The target is a nucleotidyltransferase domain-containing protein from Heliorestis convoluta, and the sequence shown may be one domain of it. Enzymes of this class transfer a nucleotide onto an acceptor molecule. The binder is an antibody Fv, made of a VH and a VL chain. Every structure and binding effect described here is inferred by computation, not observed in an experiment.

Target sequence: MLPYEKDINKIRSQLIEKFNPIDIILFGSCAKKRVRRGSDIDLCIIISTKNKRETTMEMYLAIESDIDIDFVLFTPDEWLTYKEDLTTFAGLIHRTGVSILDRYSEI

Starting design: VH: EVQLVQSGAEVKKPGESLKISCKGSGYDFTGLFTGWVRQMPGKGLEWMGVIFPARSRTRYSPSFQGQVTISADKSISTAYLQWSSLKASDTAMYYCARNPDGDGIVRSGFVLAVWGKGTTVTVSS VL: QSVLTQPPSASGTPGQRVTISCSGSSSFIGRRYIYWYQQLPGTAPKLFIYRNGLRPSGVPDRFSGSKSGTSASLAISGLRSEDEADYYCAANRGGGIPTVFGTGTKVTVL

In silico complex, binder last:
């Protein structure tokens, strides 16, 4: 079973329903399968918005989770511009993260 | 200088209405959360609820749902806490607080980082 | 019952180390970041520790936080008279809202 599998899928479902993001990318310790007790869930959200800060705040309000979440938001244009640049945070996430838009599971 | 300025002390009787205020200045009030915390005399801190003024969204603690109303007026950067009918058990200190305005602590979710000085509410016959 | 429980009091003499515990169920404490607030007499709480052990700017490094399994701790090294206050741990209960405060510990400097 993947780290926090049930919790991550519950968060994923709420994000899709409430925000309809273009992509959800799990990164950090959960994506590396190096989770210790007390680790948070790191999610990169690709979403069309005119104000990333307000959208991020609304996500913190609207998404219910028993585990702390860190949200990092990029617009589609930002993501396309920077995801291949290994010197950027977007580049790191693109290299080390896993998309969970379809579902977080082992196939 | 960033600050949260709360309205003055209130002395009320049971059954009266009350609306206390928390004015934010020096930061993006509309884009941050403002939360309310009760502290009864000699007791600990109790989270009451929060407002996100940019989207007019509120969330209440189950213990306070239906007991108080949290609102905001974006045009004057002010959050409100109000009662339609006060009880003696509403006697307490009421703090407003906001989450951080910056990249560091913001990633920790809804931490209440900056606090007002509080409004004392006394409700007695 | 309170979700986060602290001893009601702790004391020390100037220069001593004082440790305050914050206890809860392992399923609650083990899944969440713990925050600490200092409340000086007659004043509003001030954030002293976030994400278990990080200090905001302006908080002295003699304050340290840690978490293991079923409990979190705030340690005050080199205790000073100005540290006499109430200390609260806190965590998010769910929905991303920082909504659970511990029962509080009154620290007395003898």
């Amino acid at each position: 079973m993947l780290p926090y599998e049930k919790d991550i899928n519950k968060i994923r479902s709420q994000l899709i329903e409430k925000f309809n993001p273009i992509d959800i990318i799990l990164f950090g310790s959960c994506a590396k399968k190096r989770v210790r007790r007390g680790s948070d869930i790191d999610l990169c959200i690709i979403i069309s918005t005119k104000n990333k800060r307000e959208t991020t705040m609304e996500m913190y309000l609207a998404i219910e989770s028993d585990i702390d979440i860190d949200f990092v938001l990029f617009t589609p244009d930002e993501w396309l511009t920077y995801k291949e640049d290994l010197t950027t945070f977007a580049g790191l996430i693109h290299r080390t993260g896993v998309s969970i838009l379809d579902r977080y599971s082992e196939i | 200088e960033v600050q949260l300025v709360q309205s003055g002390a209130e002395v009320k009787k049971p059954g009266e209405s009350l609306k206390i205020s928390c004015k934010g200045s020096g930061y993006d009030f509309t884009g941050l959360f403002t939360g309310w915390v009760r502290q009864m005399p000699g007791k600990g801190l109790e989270w009451m609820g929060v407002i996100f003024p940019a989207r007019s969204r509120t969330r209440y603690s189950p213990s306070f749902q239906g007991q108080v109303t949290i609102s905001a007026d974006k045009s004057i950067s002010t959050a409100y806490l109000q009662w339609s009918s006060l009880k003696a058990s509403d006697t307490a200190m009421y703090y407003c607080a906001r989450n951080p305005d910056g990249d560091g602590i913001v990633r920790s979710g809804f931490v209440l980082a900056v606090w007002g000085k509080g409004t004392t509410v006394t409700v007695s016959s | 019952q309170s979700v986060l429980t602290q001893p009601p009091s702790a004391s020390g003499t100037p220069g001593q180390r004082v440790t305050i515990s914050c206890s809860g169920s392992s399923s609650f404490i083990g899944r969440r970041y713990i925050y600490w607030y200092q409340q000086l007499p007659g004043t509003a709480p001030k954030l002293f520790i976030y994400r278990n052990g990080l200090r905001p700017s302006g908080v002295p490094d003699r304050f340290s936080g840690s978490k293991s399994g079923t409990s979190a701790s705030l340690a005050i090294s080199g205790l000073r008279s100005e540290d006499e206050a109430d200390y609260y741990c806190a965590a998010n209960r769910g929905g991303g809202i920082p909504t659970v405060f511990g029962t509080g510990t009154k620290v007395t400097v003898l």

Residues are counted sequentially along each chain. The site joins a helix to neighbouring loops and a strand. The helix offers a greasy patch (target Met57, Tyr60 and Leu61) edged by charge (Arg53, Glu54 and Glu58). The loops and strand are rich in acid: Asp40, Glu64, Asp66, Asp68 and Asp70. In the starting model, VH covers the helix, while VL reaches the acidic loops, largely through arginines.

VH Leu32 only grazes target Arg53, while VL Tyr33 lies against Asp40 and Asp68, with a side-chain hydrogen bond to Asp40 and a backbone one to Asp68. Relative to the working design, would leucine 32 to glycine in VH, joined by tyrosine 33 to asparagine in VL, be expected to raise or lower binding to the target? Lower it, most likely, so the working design stays. Neither new residue has a reliably modelled placement. Losing tyrosine's aromatic surface may matter, but the two substitutions can't be separated.

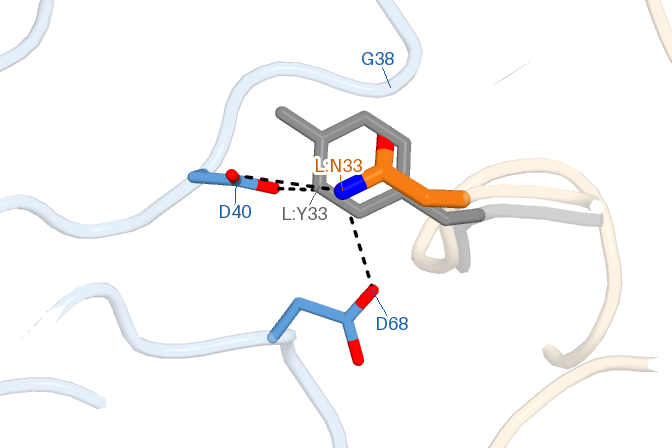
VL tyrosine 33 to asparagine near target Gly38, Asp40 and Asp68, with the old side chain gray, the new one orange and the target's residues blue. Dashes in these pictures mark polar contacts in a single prediction; the text goes by what most predictions agree on, which may be fewer bonds.

VH Gly109 sits in CDR-H3, just within reach of target Tyr60. Should glycine 109 to phenylalanine be avoided? Yes, binding is predicted to drop, and the working design is kept. The model can't place Phe109 with confidence. This substitution stands alone, so the effect is its own; a large ring is probably too bulky here.

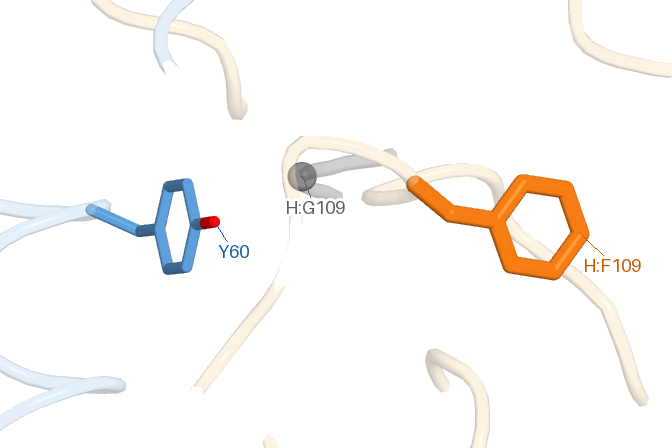
VH glycine 109 to phenylalanine, laid onto the earlier design's pose, beside target Tyr60.

VH Phe33 rests on target Met57 and Leu61, and VH Phe52 covers Glu54, Met57 and Glu58. Is phenylalanine 33 to serine, made together with phenylalanine 52 to tyrosine, predicted to improve on the working design? No, it is a large predicted step backward, and it is dropped. Neither new side chain settles into a trustworthy position. Serine is small and polar, so it probably gives up greasy contact at 33, though the step doesn't show how much each substitution costs.

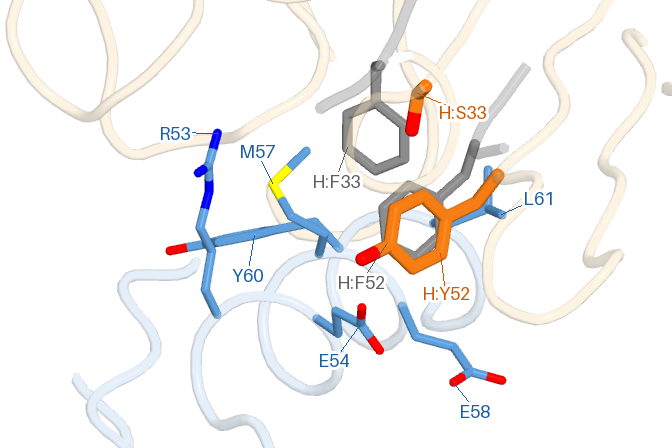
VH phenylalanine 33 to serine and phenylalanine 52 to tyrosine, with target Arg53, Glu54, Met57, Glu58, Tyr60 and Leu61.

VH Leu32 returns, still merely brushing target Arg53. The verdict on leucine 32 to histidine? Neutral, by prediction, so the working design is unchanged. His32 now hydrogen-bonds to Arg53, the backbone of VH Gly31 does the same, and VH Phe33 also reaches Tyr60. The added contacts bring no predicted gain, and the model doesn't show why.

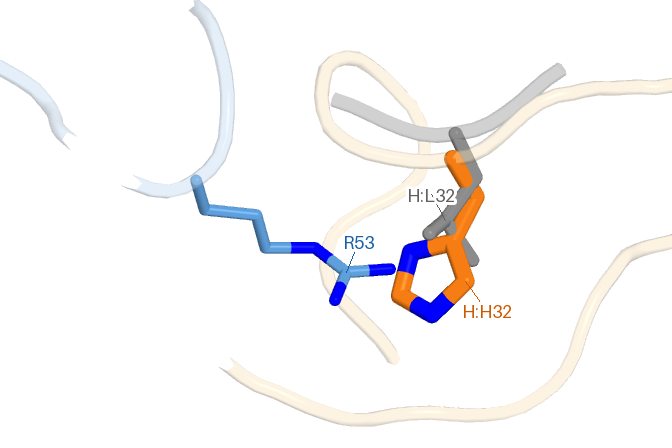
VH leucine 32 to histidine beside target Arg53.

Two small CDR-H3 residues come next: VH Gly102, at the edge of target Arg53, and VH Ser108, at the edge of Asp70. Relative to the working design, would glycine 102 to alanine with serine 108 to threonine be expected to raise or lower binding? Neither; it would likely leave binding about the same, and it isn't carried forward. Ala102 and Thr108 touch the target as lightly as before. Elsewhere, VH Arg55 loses its salt bridge with Glu58, while VL Ile97 gains contact with Leu61. Each substitution adds little bulk, which fits the small effect.

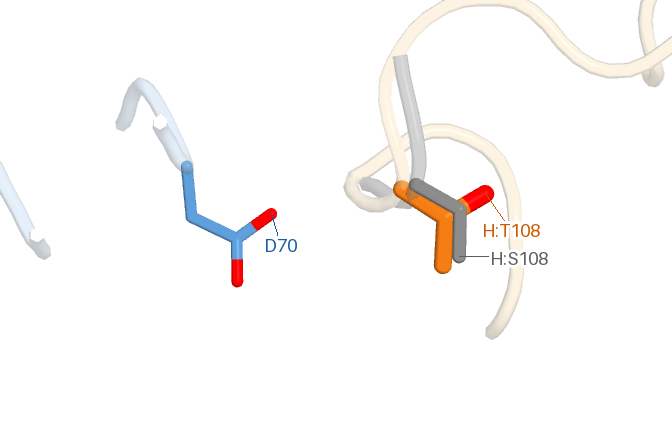
VH serine 108 to threonine near target Asp70.

VH Ser108 still skims target Asp70, and VH Phe110 lies on Tyr60 and Leu61. Should serine 108 to arginine, paired with phenylalanine 110 to tyrosine, be avoided? Not necessarily; it is predicted to be neutral, and the working design stands. Arg108 forms no salt bridge with Asp70, and Tyr110 loses lasting contact. In exchange, VH Ile105 meets Met57, and the backbones of VH Val106 and VL Gly95 hydrogen-bond to Tyr60 and Ser65. These gains may offset the loss.

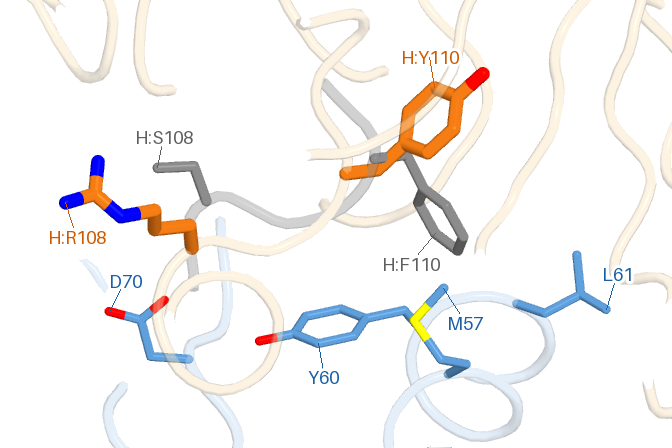
VH serine 108 to arginine and phenylalanine 110 to tyrosine, with target Met57, Tyr60, Leu61 and Asp70.

VH Gly109 lightly meets target Tyr60, and VL Gly95 skirts the stretch from Tyr60 to Ser65. Is glycine 109 to alanine, with glycine 95 to serine in VL, predicted to be an improvement on the working design? No, roughly equal, so nothing changes. Ala109 now rests on Tyr60. Ser95 hydrogen-bonds to the backbone of Tyr60, and its own backbone bonds to that of Ser65. Alanine is far smaller than phenylalanine, which may be why position 109 tolerates it.

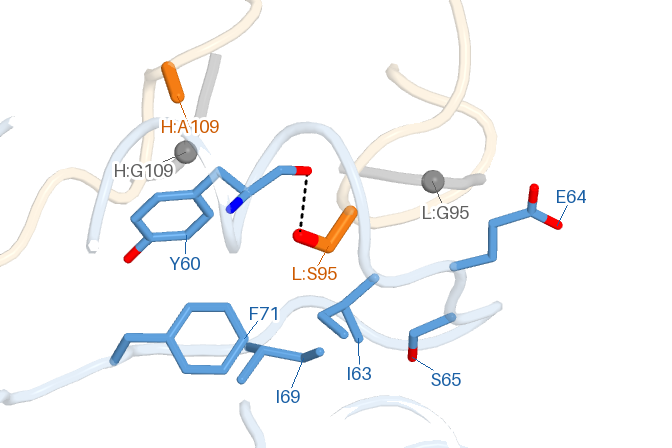
VL glycine 95 to serine and VH glycine 109 to alanine, with target Tyr60, Ile63, Glu64, Ser65, Ile69 and Phe71.

VH Asp101 forms a salt bridge with target Arg53. VL Arg32 forms one with Asp66 and also hydrogen-bonds to that residue's backbone. The verdict on aspartate 101 to glutamate in VH plus arginine 32 to lysine in VL? Detrimental, by prediction, and set aside. Neither replacement has a dependable modelled position. Both keep their charge, so charge alone probably isn't enough at one or both positions; which one matters is unresolved.

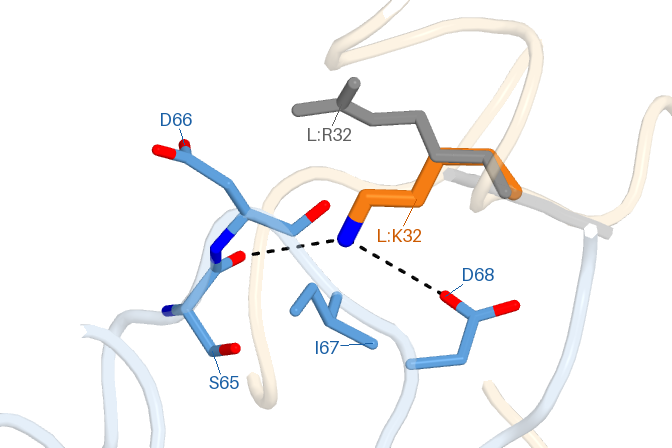
VL arginine 32 to lysine near target Ser65, Asp66, Ile67 and Asp68.

VH Arg55 pairs with target Glu58 through a salt bridge, and VH Asp101 does likewise with Arg53. Relative to the working design, would arginine 55 to histidine with aspartate 101 to serine be expected to raise or lower binding? Neither; binding would likely stay about level, and the working design remains. His55 hydrogen-bonds to Glu58 and also touches Glu54, while Ser101 has no lasting contact. Histidine's polar ring probably makes up for part of what arginine did.

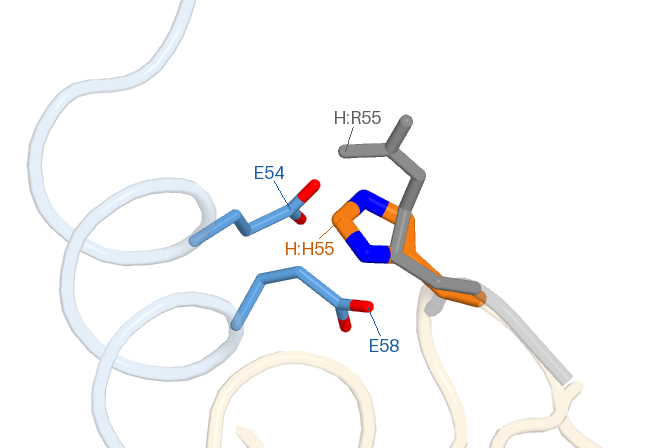
VH arginine 55 to histidine beside target Glu54 and Glu58.

VH Arg57 makes a salt bridge with target Glu58 and lies along Leu61. Should arginine 57 to serine be avoided? No, it is predicted to boost binding, and Ser57 enters the working design. Ser57 hydrogen-bonds to Glu58, and VH Phe33 now reaches Tyr60. Yet VH Arg55 loses its salt bridge with Glu58, and VL Arg51 loses one with Asp70. The contacts alone don't explain the gain.

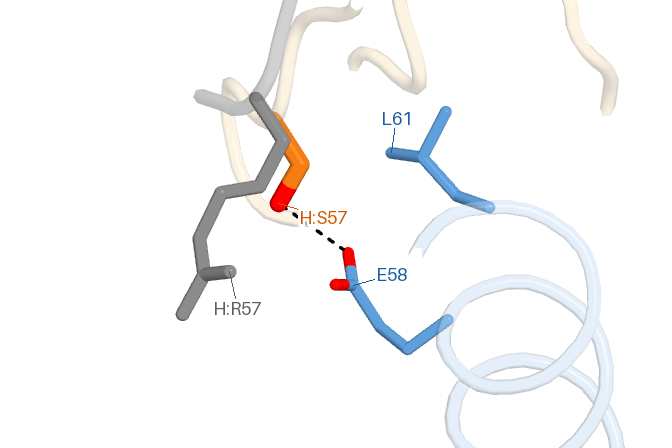
VH arginine 57 to serine near target Glu58 and Leu61.

In this updated design, VH Leu32 grazes target Arg53 and Met57. VH Arg59 hydrogen-bonds to the backbone of Leu61 but lies close to the like-charged Lys18. Is leucine 32 to threonine, alongside arginine 59 to tyrosine, predicted to improve on the working design? No, it is a large predicted step backward, and it is rejected. Thr32 touches the same residues as lightly as leucine did, and Tyr59 rests on Leu61. VH Asp28 also loses a salt bridge with Arg53. Giving up a positive charge near an acidic surface may be costly, though the substitutions came as a pair.

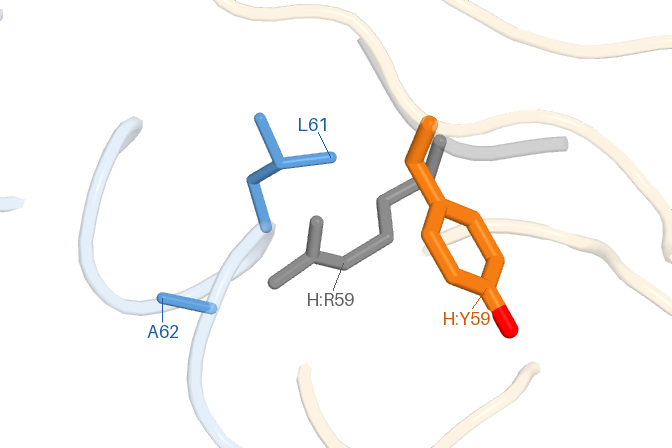
VH arginine 59 to tyrosine near target Leu61 and Ala62.

VH Gly109 now has no lasting contact, while the backbone of VL Gly96 hydrogen-bonds to the backbones of target Leu61 and Ile63. The verdict on glycine 109 to proline in VH with glycine 96 to lysine in VL? Beneficial, by prediction, and both are carried forward. Pro109 rests on Tyr60, and Lys96 lies loosely near Glu64. The contact between VH Phe33 and Tyr60 is lost, as is the backbone hydrogen bond from VL Tyr33 to Asp68. Proline's modest greasy surface probably suits Tyr60, but lysine's share is unknown.

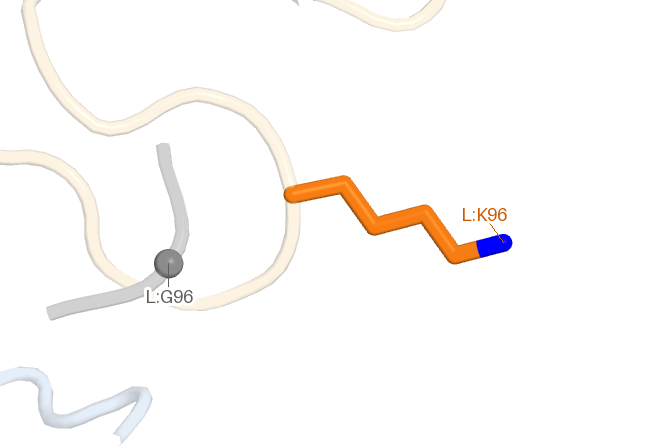
VL glycine 96 to lysine, with the old binder laid onto the new pose and no target residue close enough to be drawn.

VH Phe33 covers target Met57 and Leu61, and VH Ser57 hydrogen-bonds to Glu58. Relative to the working design, would phenylalanine 33 to leucine with serine 57 to leucine be expected to raise or lower binding? Lower it, most likely, so both are discarded. Leu33 keeps the same two neighbours, and Leu57 lies against Glu58 and Leu61. Leucine can't replace serine's hydrogen bond to a charged glutamate, which may contribute, but the pair leaves the cause open.

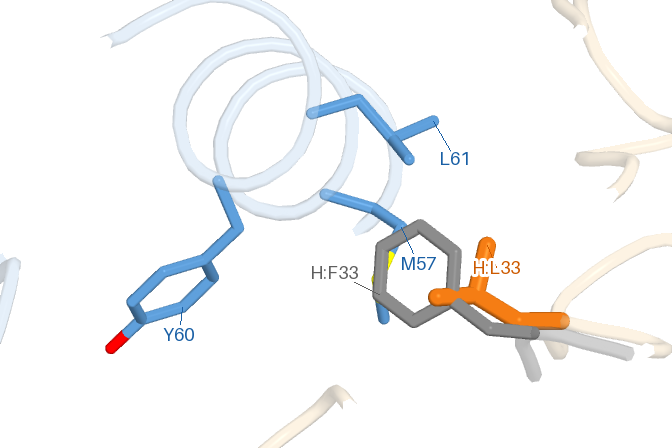
VH phenylalanine 33 to leucine with target Met57, Tyr60 and Leu61.

VH Phe52 lies over target Glu54, Met57 and Glu58, and VH Phe110 only skims Tyr60 and Leu61. Should phenylalanine 52 to asparagine with phenylalanine 110 to tyrosine be avoided? No, the pair is predicted to boost binding, and both join the working design. Asn52 keeps Met57 and hydrogen-bonds to Glu58; Tyr110 hydrogen-bonds to the backbone of Tyr60. VH Val106 now meets Arg53, Thr56 and Met57, while VH Arg55 and Arg59 lose some contacts. Added polarity probably helps, though neither substitution can claim the gain alone.

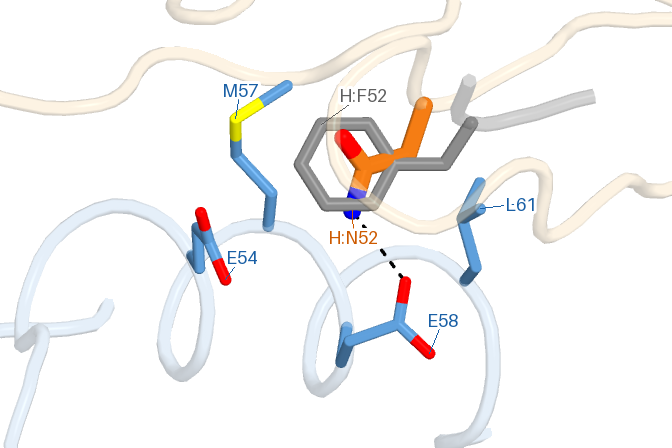
VH phenylalanine 52 to asparagine near target Glu54, Met57, Glu58 and Leu61.

This working design is the overall best, and it is predicted to bind far better than the start. It carries Asn52, Ser57, Pro109 and Tyr110 in VH, and Lys96 in VL.

Final design: VH: EVQLVQSGAEVKKPGESLKISCKGSGYDFTGLFTGWVRQMPGKGLEWMGVINPARSSTRYSPSFQGQVTISADKSISTAYLQWSSLKASDTAMYYCARNPDGDGIVRSPYVLAVWGKGTTVTVSS VL: QSVLTQPPSASGTPGQRVTISCSGSSSFIGRRYIYWYQQLPGTAPKLFIYRNGLRPSGVPDRFSGSKSGTSASLAISGLRSEDEADYYCAANRGGKIPTVFGTGTKVTVL

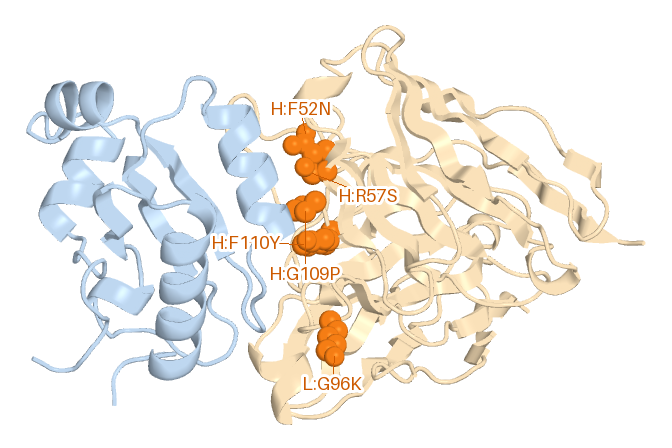
The whole final complex, with the target pale blue, the binder pale orange and the side chains that differ from the start shown as orange spheres.

What does this target want from a binder? On the helix, the predictions favor a greasy centre with polar partners around it. VH Phe33 covers Met57, Tyr60 and Leu61; serine and leucine there both came with predicted losses, each in a pair. VH Val106 and Pro109 add greasy contact. Position 109 seems to accept small or compact residues, but not phenylalanine. Beside Glu58, short polar side chains look suitable: Ser57, the one gain tested alone, and Asn52. Tyr110 can reach the backbone of Tyr60, though in an earlier pairing it made no lasting contact.

Toward the acidic loops, the final model relies on positive charge: VL Arg31 with Asp7, VL Arg32 with Asp66, VL Arg51 with Asp40 and Asp70, and VH Arg59 with Glu64. VL Tyr33 and Asn92 add contacts at Asp68. It seems prudent to keep Arg32, Tyr33 and Arg59, since replacing each came with a predicted loss, but always alongside another substitution. More charge isn't always better, as replacing Arg57 shows. VH positions 102 and 108 look tolerant, and so does 55, at least to histidine. Contact counts alone are a poor guide: several steps gained contacts without any predicted benefit.